# Reading a nanobody interface with 7,8-dihydroneopterin aldolase

The target, 7,8-dihydroneopterin aldolase from Bacteroidota: MTTITIEGMEFYAPIGHFEEEQIIGTYFEVDLSFEVHTDNAEISDNLNDTVDYSRVYRIIKSIMTEKCNLLEHVCHKILTTITKEFNEIQSAKVKVSKLNPAMGGKINRVSVEKLFHI

The starting nanobody: EVQLVESGGGLVQPGGSLRLSCAASGRDFIIYASGWFRQAPGKGRELVASIAGSGSITYYPDSVEGRFTISRDNAKRMVYLQMNSLRAEDTAVYYCAALIELGGGSPKLYWGQGTQVTVSS

A model of the two together, with the target as the first chain:
Amino acid sequence: MTTITIEGMEFYAPIGHFEEEQIIGTYFEVDLSFEVHTDNAEISDNLNDTVDYSRVYRIIKSIMTEKCNLLEHVCHKILTTITKEFNEIQSAKVKVSKLNPAMGGKINRVSVEKLFHI
Amino acid sequence: EVQLVESGGGLVQPGGSLRLSCAASGRDFIIYASGWFRQAPGKGRELVASIAGSGSITYYPDSVEGRFTISRDNAKRMVYLQMNSLRAEDTAVYYCAALIELGGGSPKLYWGQGTQVTVSS
């Protein structure tokens, strides 16, 4: 069982409560980790024996371009799509962070983290 | 009251460079994001660069990627746009914008008055 982590995926997206945020844009960071069996890939050195990290990133990128109001819903979409596309995933954790949220103070980020487990 | 003032526009030959500046003045405000927009005659405003308020995350559309760089100096309350390899199609009025919250109110976009950039032989 191997944990694979893709951290610090940066996105500029029209996601937010305020229309003004959608005009100038808001910034997000996504972190994803997941557990898979990699026994064949560890021995074979074959890309077909492991999860394609570039494809995982492209799926997340596509989801992040969709209009959405809630970080929790974004997390849900990421986990359900990734685990549907890669059934070899045994568990996954996603964290979606909104940077510089307009919450009435100087706040670096607000994050929602969601877990999936078989 | 918050005021944004642009400077640094002018006439430049194709392939040249300009650096635009945006000074933010006022009291008791929070800047969540800053950006540069441009508007050519008869066209709408389009985003050409943005930068997050607390991070180094930037965004550029494909039309300027690799040629324009946004930066900020928090101590001076300045935002800059370095424009390199300028082309005739970059001719526009350039506006500074910022997402700003005053006194606990809702955040609003504030705009500068604009500075003309003309790229011509």

The site includes strand residues Tyr12 and Tyr27 of the target, a helical patch of Glu20, Glu21, Ile23 and Ile24, and a loop from Asn100 to Lys106. Nanobody numbering is sequential, not by antibody convention. All structures and binding outcomes here are computed, and none comes from an assay.

Each design is compared with the parent, the best design so far.

## I57R

Binder Ile57, in CDR2, packs on target Tyr27 and Leu99. Compared with the parent, I57R produces equivalent predicted binding. Arginine keeps both contacts and forms a salt bridge with target Glu10, but it also approaches target Arg109, whose like charge may cancel the benefit. The change is dropped.

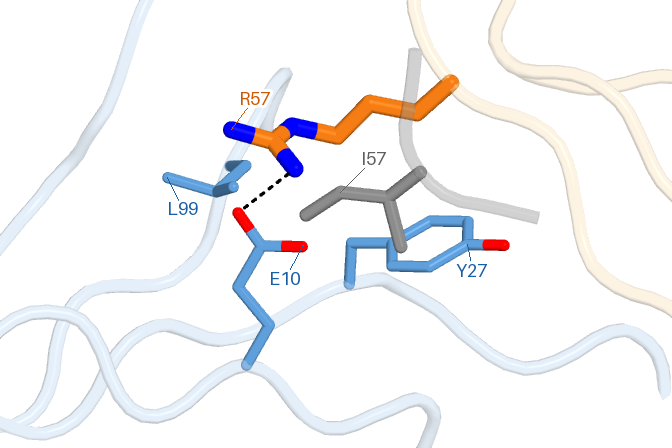
I57R near target Glu10, Tyr27 and Leu99, with the old side chain gray, the new one orange and target residues blue. Only one of the repeated predictions is pictured each time, with dashes for its possible hydrogen bonds; some don't hold up in repeat predictions, and the text doesn't count them.

## I57V and Y59H

Along with Ile57, this design changes CDR2's Tyr59, which rests on target Tyr12. The pair leaves predicted binding unchanged and is not kept. Valine holds target Tyr27 but loses Leu99, while histidine still meets Tyr12, so somewhat smaller residues seem tolerable.

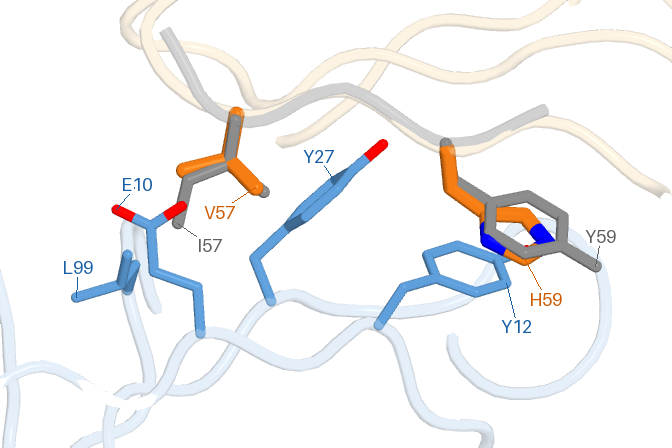
I57V and Y59H near target Glu10, Tyr12, Tyr27 and Leu99.

## S34D and L109P

Binder Ser34 in CDR1 grazes target Ile24, and Leu109 in CDR3 lies against target Glu20, Ile23 and Ile24. Predicted binding after these changes is far worse than the parent's. No reliable pose emerges. A charge beside a hydrophobic patch could be responsible, as could proline's constraint on the backbone.

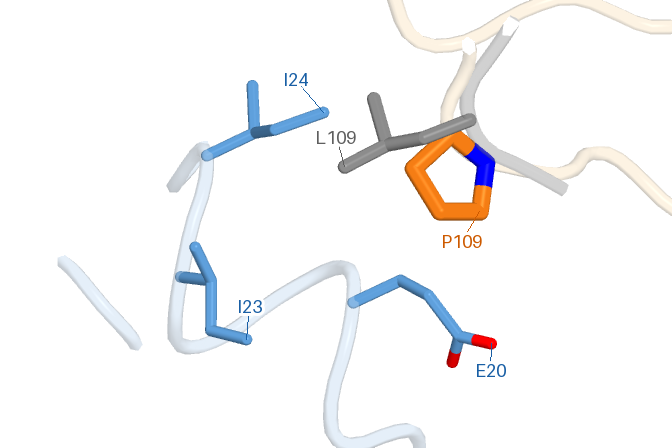
L109P near target Glu20, Ile23 and Ile24.

## Y59M and L99R

Binder Tyr59 contacts target Tyr12, while CDR3's Leu99 touches target Glu20, Glu21 and Ile24. Under these changes, computed binding is much worse, and the binder's placement is uncertain. Arginine might seem suited to the glutamates, but it could be a poor neighbour for Ile24. The lost ring at 59 may also matter.

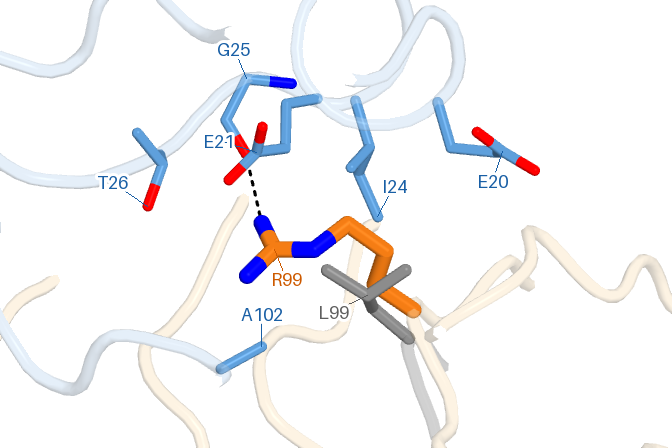
L99R near target Glu20, Glu21 and Ile24.

## Y32D and A98L

In CDR1, Tyr32 packs on target Pro101 and Ala102 and hydrogen-bonds to the Gly104 backbone. CDR3's Ala98 only brushes target Ile24. Together the changes produce looser predicted binding, without a dependable pose. Aspartate probably cannot replace the ring's packing, and leucine may crowd its surroundings.

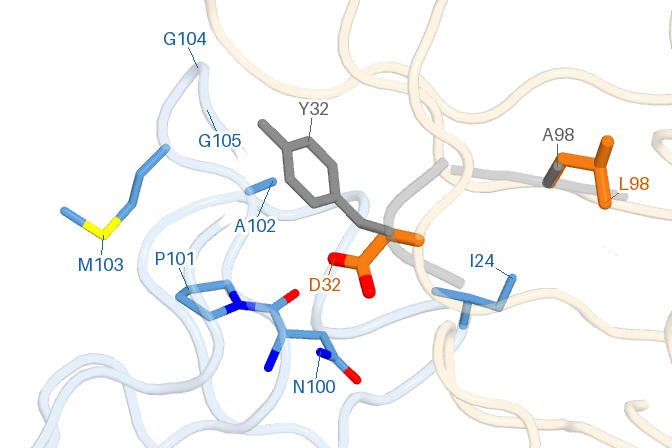
Y32D and A98L near target Ile24 and the Asn100 to Gly105 loop.

## Y32F and A97R

Binder Tyr32, which lies along the target loop, changes together with Ala97, a CDR3 residue that hardly reaches target Ile24. The pair greatly weakens predicted binding. Phenylalanine lacks tyrosine's hydroxyl, and arginine adds bulk and charge, but with no trustworthy pose neither can be singled out.

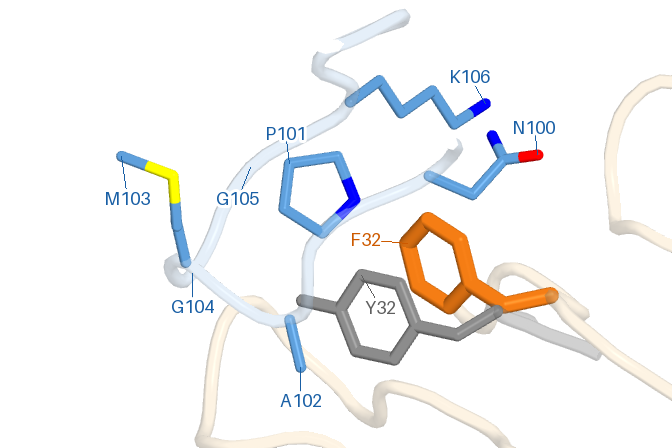
Y32F laid onto the parent's pose, beside target Asn100 to Lys106.

## Y59R and L99D

These changes replace binder Tyr59, on target Tyr12, and binder Leu99, on the helical patch. Modelled binding afterward is far below the parent's, and the complex is poorly defined. Aspartate would plausibly repel target Glu20 and Glu21, though the arginine may contribute too.

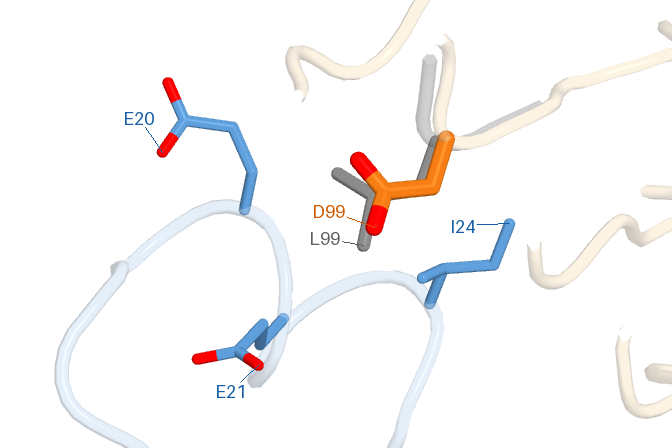
L99D laid onto the parent's pose, near target Glu20, Glu21 and Ile24.

## L109Y

Binder Leu109 sits against target Glu20, Ile23 and Ile24. Under L109Y, predicted binding is much worse, with no convincing pose. This single change suggests a requirement for leucine's size and shape, which neither a large ring nor the earlier proline supplies.

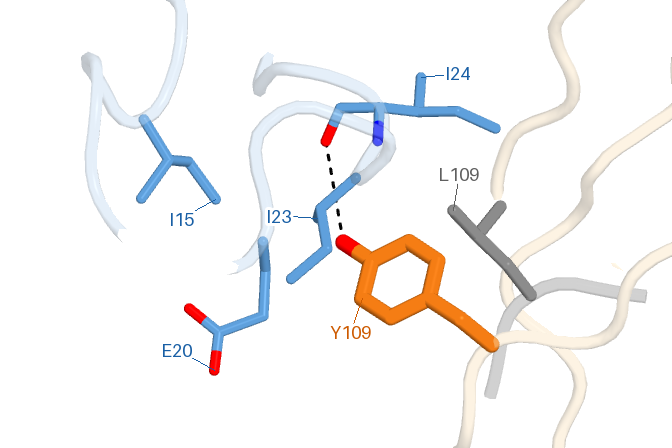
L109Y near target Ile15, Glu20, Ile23 and Ile24.

## I30R

CDR1's Ile30 touches target Gly105. I30R gives predicted binding equivalent to the parent's and is set aside. Arginine makes the same contact, and since glycine has no side chain to complement, the position is probably permissive.

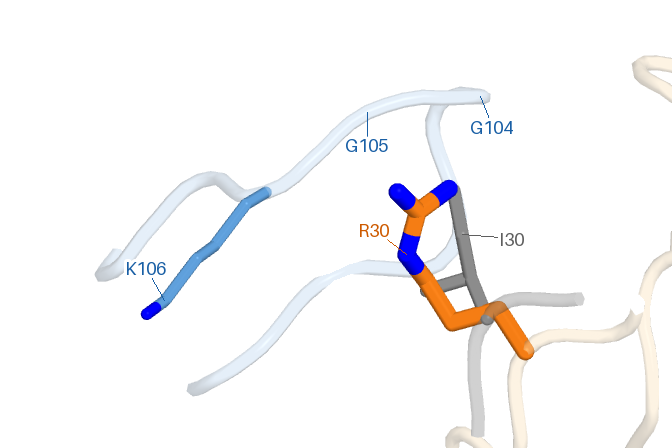
I30R near target Gly104, Gly105 and Lys106.

## Y59D and P107L

Binder Tyr59 meets target Tyr12, and CDR3's Pro107 packs on target Phe18 and Ala102. Changing both weakens predicted binding and leaves the pose unresolved. Losing either the aromatic contact or proline's rigidity could explain this.

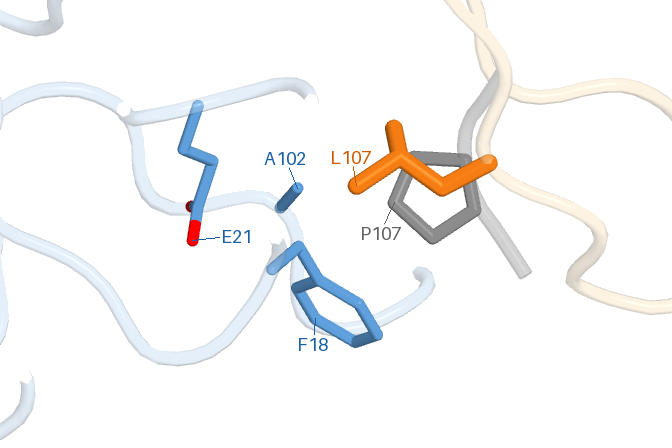
P107L near target Phe18, Glu21 and Ala102.

## A52N

Binder Ala52, in CDR2, packs on target Tyr27. Predicted binding after A52N is better than that of the parent. Asparagine keeps the packing and hydrogen-bonds to target Asn100, while binder Ser50 gains contacts with target Tyr12 and the Ile24 backbone. A short amide seems well matched to a spot between a ring and a polar side chain. This design becomes the parent.

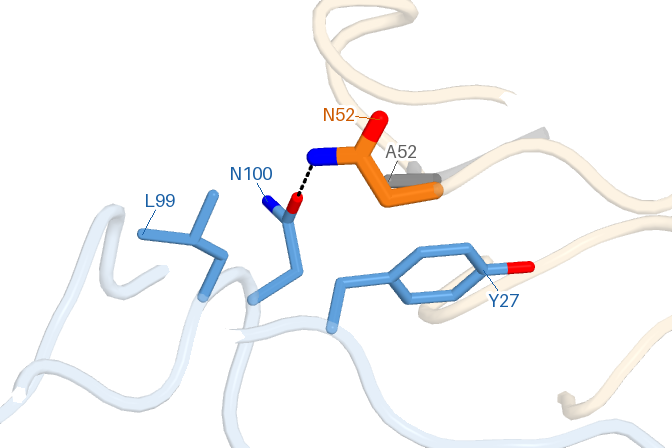
A52N near target Tyr27, Leu99 and Asn100.

## S50V and N52A

CDR2's Ser50 touches target Tyr12 and hydrogen-bonds to Tyr27 and the Ile24 backbone. Binder Asn52 engages target Tyr27 and Asn100. Under the two changes, computed binding is far worse. Valine packs on Tyr12 and Ile24 without serine's hydrogen bonds, and alanine finds no stable contact. Binder residues 51, 53 and 54 also lose backbone hydrogen bonds, suggesting that a polar network seats CDR2.

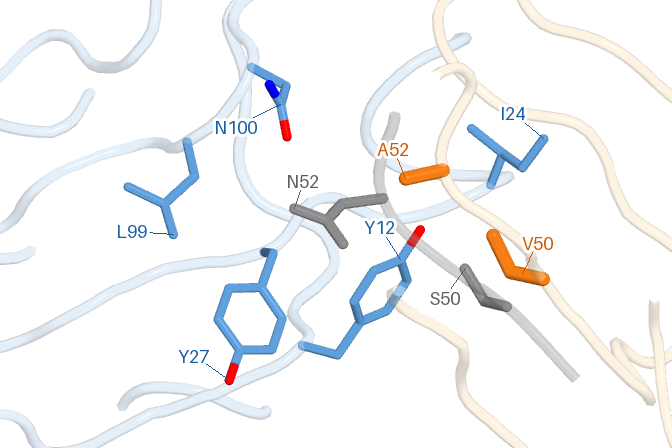
S50V and N52A near target Tyr12, Ile24, Tyr27 and Asn100.

## G53S

The backbone of CDR2's Gly53 hydrogen-bonds to target Asn100. G53S produces much looser predicted binding. Serine also bonds to Asn100, but binder Ser54 loses its backbone bond there and Ser50 no longer packs on target Tyr12. The loop may need a conformation that glycine adopts most easily.

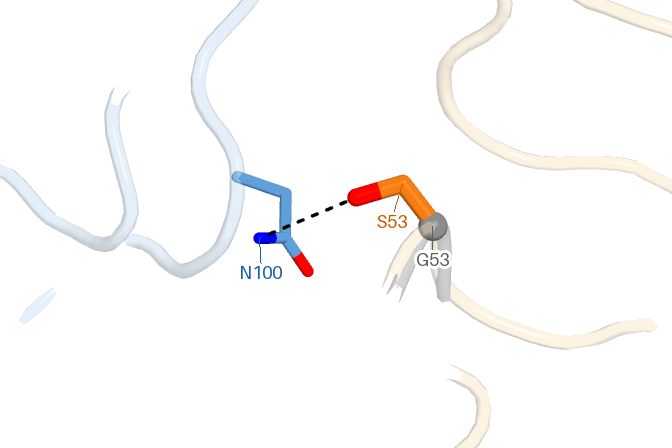
G53S beside target Asn100.

## I30R and A33I

In CDR1, Ile30 touches target Gly105, and Ala33 packs on target Ile24 and Tyr27. The pair strengthens predicted binding, and both changes enter the parent. Arg30 keeps the glycine contact, while Ile33 extends its packing to target Thr26. Since I30R was neutral alone, better filling by isoleucine is the likelier cause, although A33I is not tested separately.

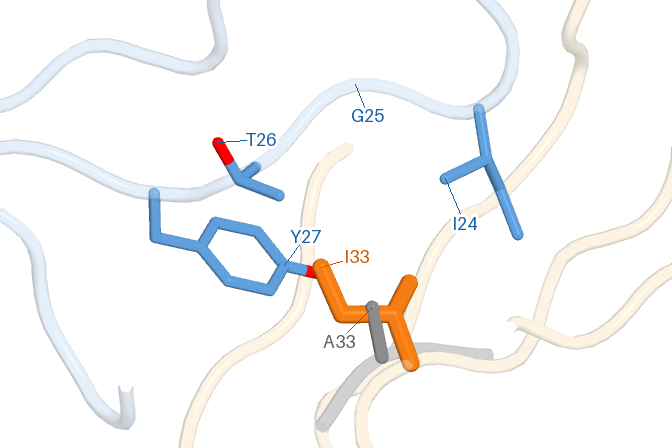
A33I near target Ile24, Gly25, Thr26 and Tyr27.

## Y32N and Y59W

Binder Tyr32 contacts target Pro101, Ala102 and Gly104, and binder Tyr59 contacts Tyr12. Modelled binding after these changes is worse than the parent's. Tryptophan reaches both target Tyr12 and Tyr27, but asparagine trades all of Tyr32's contacts for a hydrogen bond to the target's Asn100 backbone. That trade may outweigh any gain at 59.

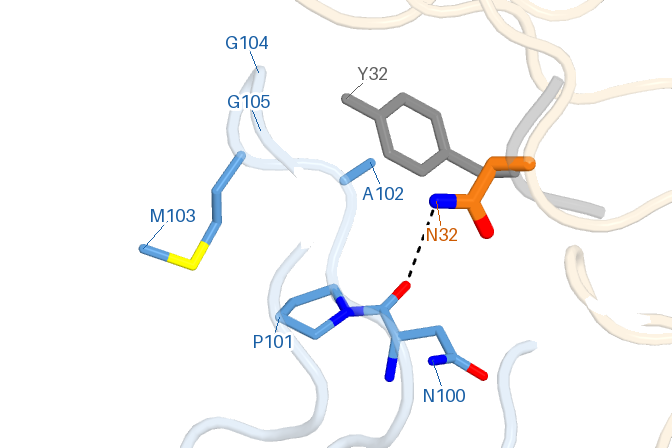
Y32N beside target Asn100 to Gly105.

## I57P and L99R

In this parent, binder Ile57 packs on target Tyr27, and binder Leu99 on target Glu20 and Ile24. Under the pair, predicted binding is far worse. Proline contacts target Tyr27 and Leu99. Arginine forms a salt bridge with target Glu21 but leaves Ile24, and binder Pro107 loses target Phe18. The salt bridge apparently cannot make up for disturbed CDR3 packing, though proline could share the blame.

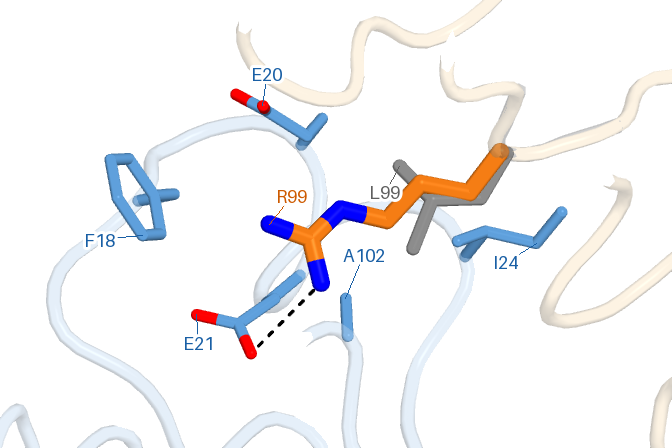
L99R near target Phe18, Glu20, Glu21 and Ile24.

## I57R and S106D

Binder Ile57 rests on target Tyr27, while CDR3's Ser106 skims target Phe18. The changes produce tighter predicted binding, and both are carried forward. Arg57 pairs with target Glu10, packs on Tyr27 and Leu99, and hydrogen-bonds to Tyr27 through its backbone. Asp106 now packs on Phe18. I57R was neutral in the starting design, so the gain may come from aspartate, the altered background or the combination.

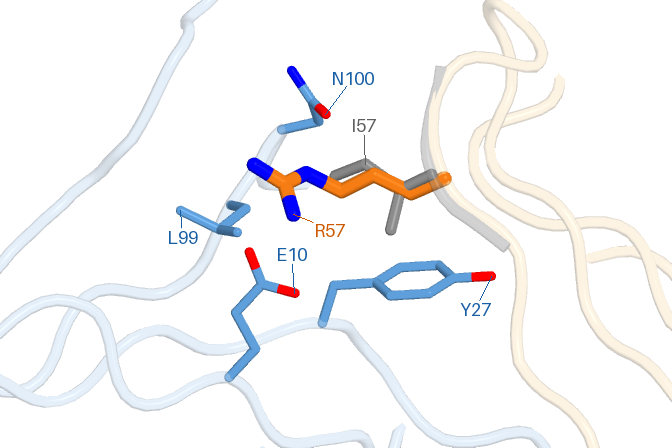
I57R near target Glu10, Tyr27, Leu99 and Asn100.

## R30L and A98T

Binder Arg30 touches target Gly105, and binder Ala98 makes only glancing contact with target Ile24. These changes leave predicted binding about the same, so the parent stands. Leucine keeps the glycine contact, and threonine has no lasting one. Binder Arg57 loses its Glu10 salt bridge and nears target Arg109, suggesting that this bridge is not decisive.

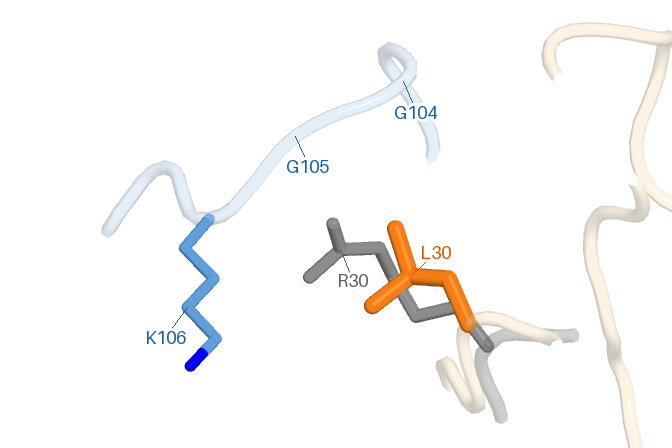
R30L near target Gly104, Gly105 and Lys106.

## The resulting nanobody

The best design carries I30R, A33I, A52N, I57R and S106D. It is predicted to bind far better than the start, with a confidently modelled interface.

Its sequence: EVQLVESGGGLVQPGGSLRLSCAASGRDFRIYISGWFRQAPGKGRELVASINGSGSRTYYPDSVEGRFTISRDNAKRMVYLQMNSLRAEDTAVYYCAALIELGGGDPKLYWGQGTQVTVSS

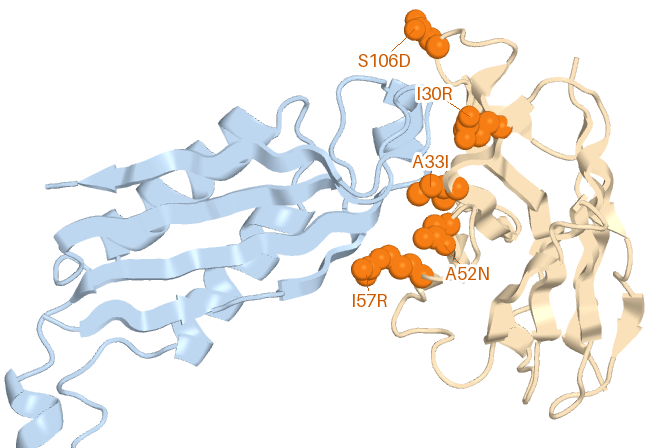
The whole complex, with the target pale blue, the binder pale orange and side chains that differ from the start as orange spheres.

## What this target wants

Around target Tyr12, Tyr27 and Asn100, the predictions favor a compact, polar CDR2: serine at 50, asparagine at 52 and glycine at 53. Binder position 59 appears to suit a ring against Tyr12. Position 57 accepts isoleucine, valine or arginine, and position 30 is similarly forgiving.

Around target Ile23 and Ile24, they favor aliphatic side chains, with isoleucine at binder position 33 and leucine at 99 and 109, alongside framework Phe37. Binder Tyr32 and Pro107 cover the target's Pro101 to Gly104 loop, and Pro107 and Asp106 meet target Phe18.

The clearest changes to avoid are tyrosine at 109 and serine at 53, each predicted to be very costly alone. Paired changes also argue against charge at 99, replacing Tyr32 and removing the polar groups at 50 and 52. In these models, preserving close packing and CDR2's hydrogen bonds appears to matter more than adding a salt bridge.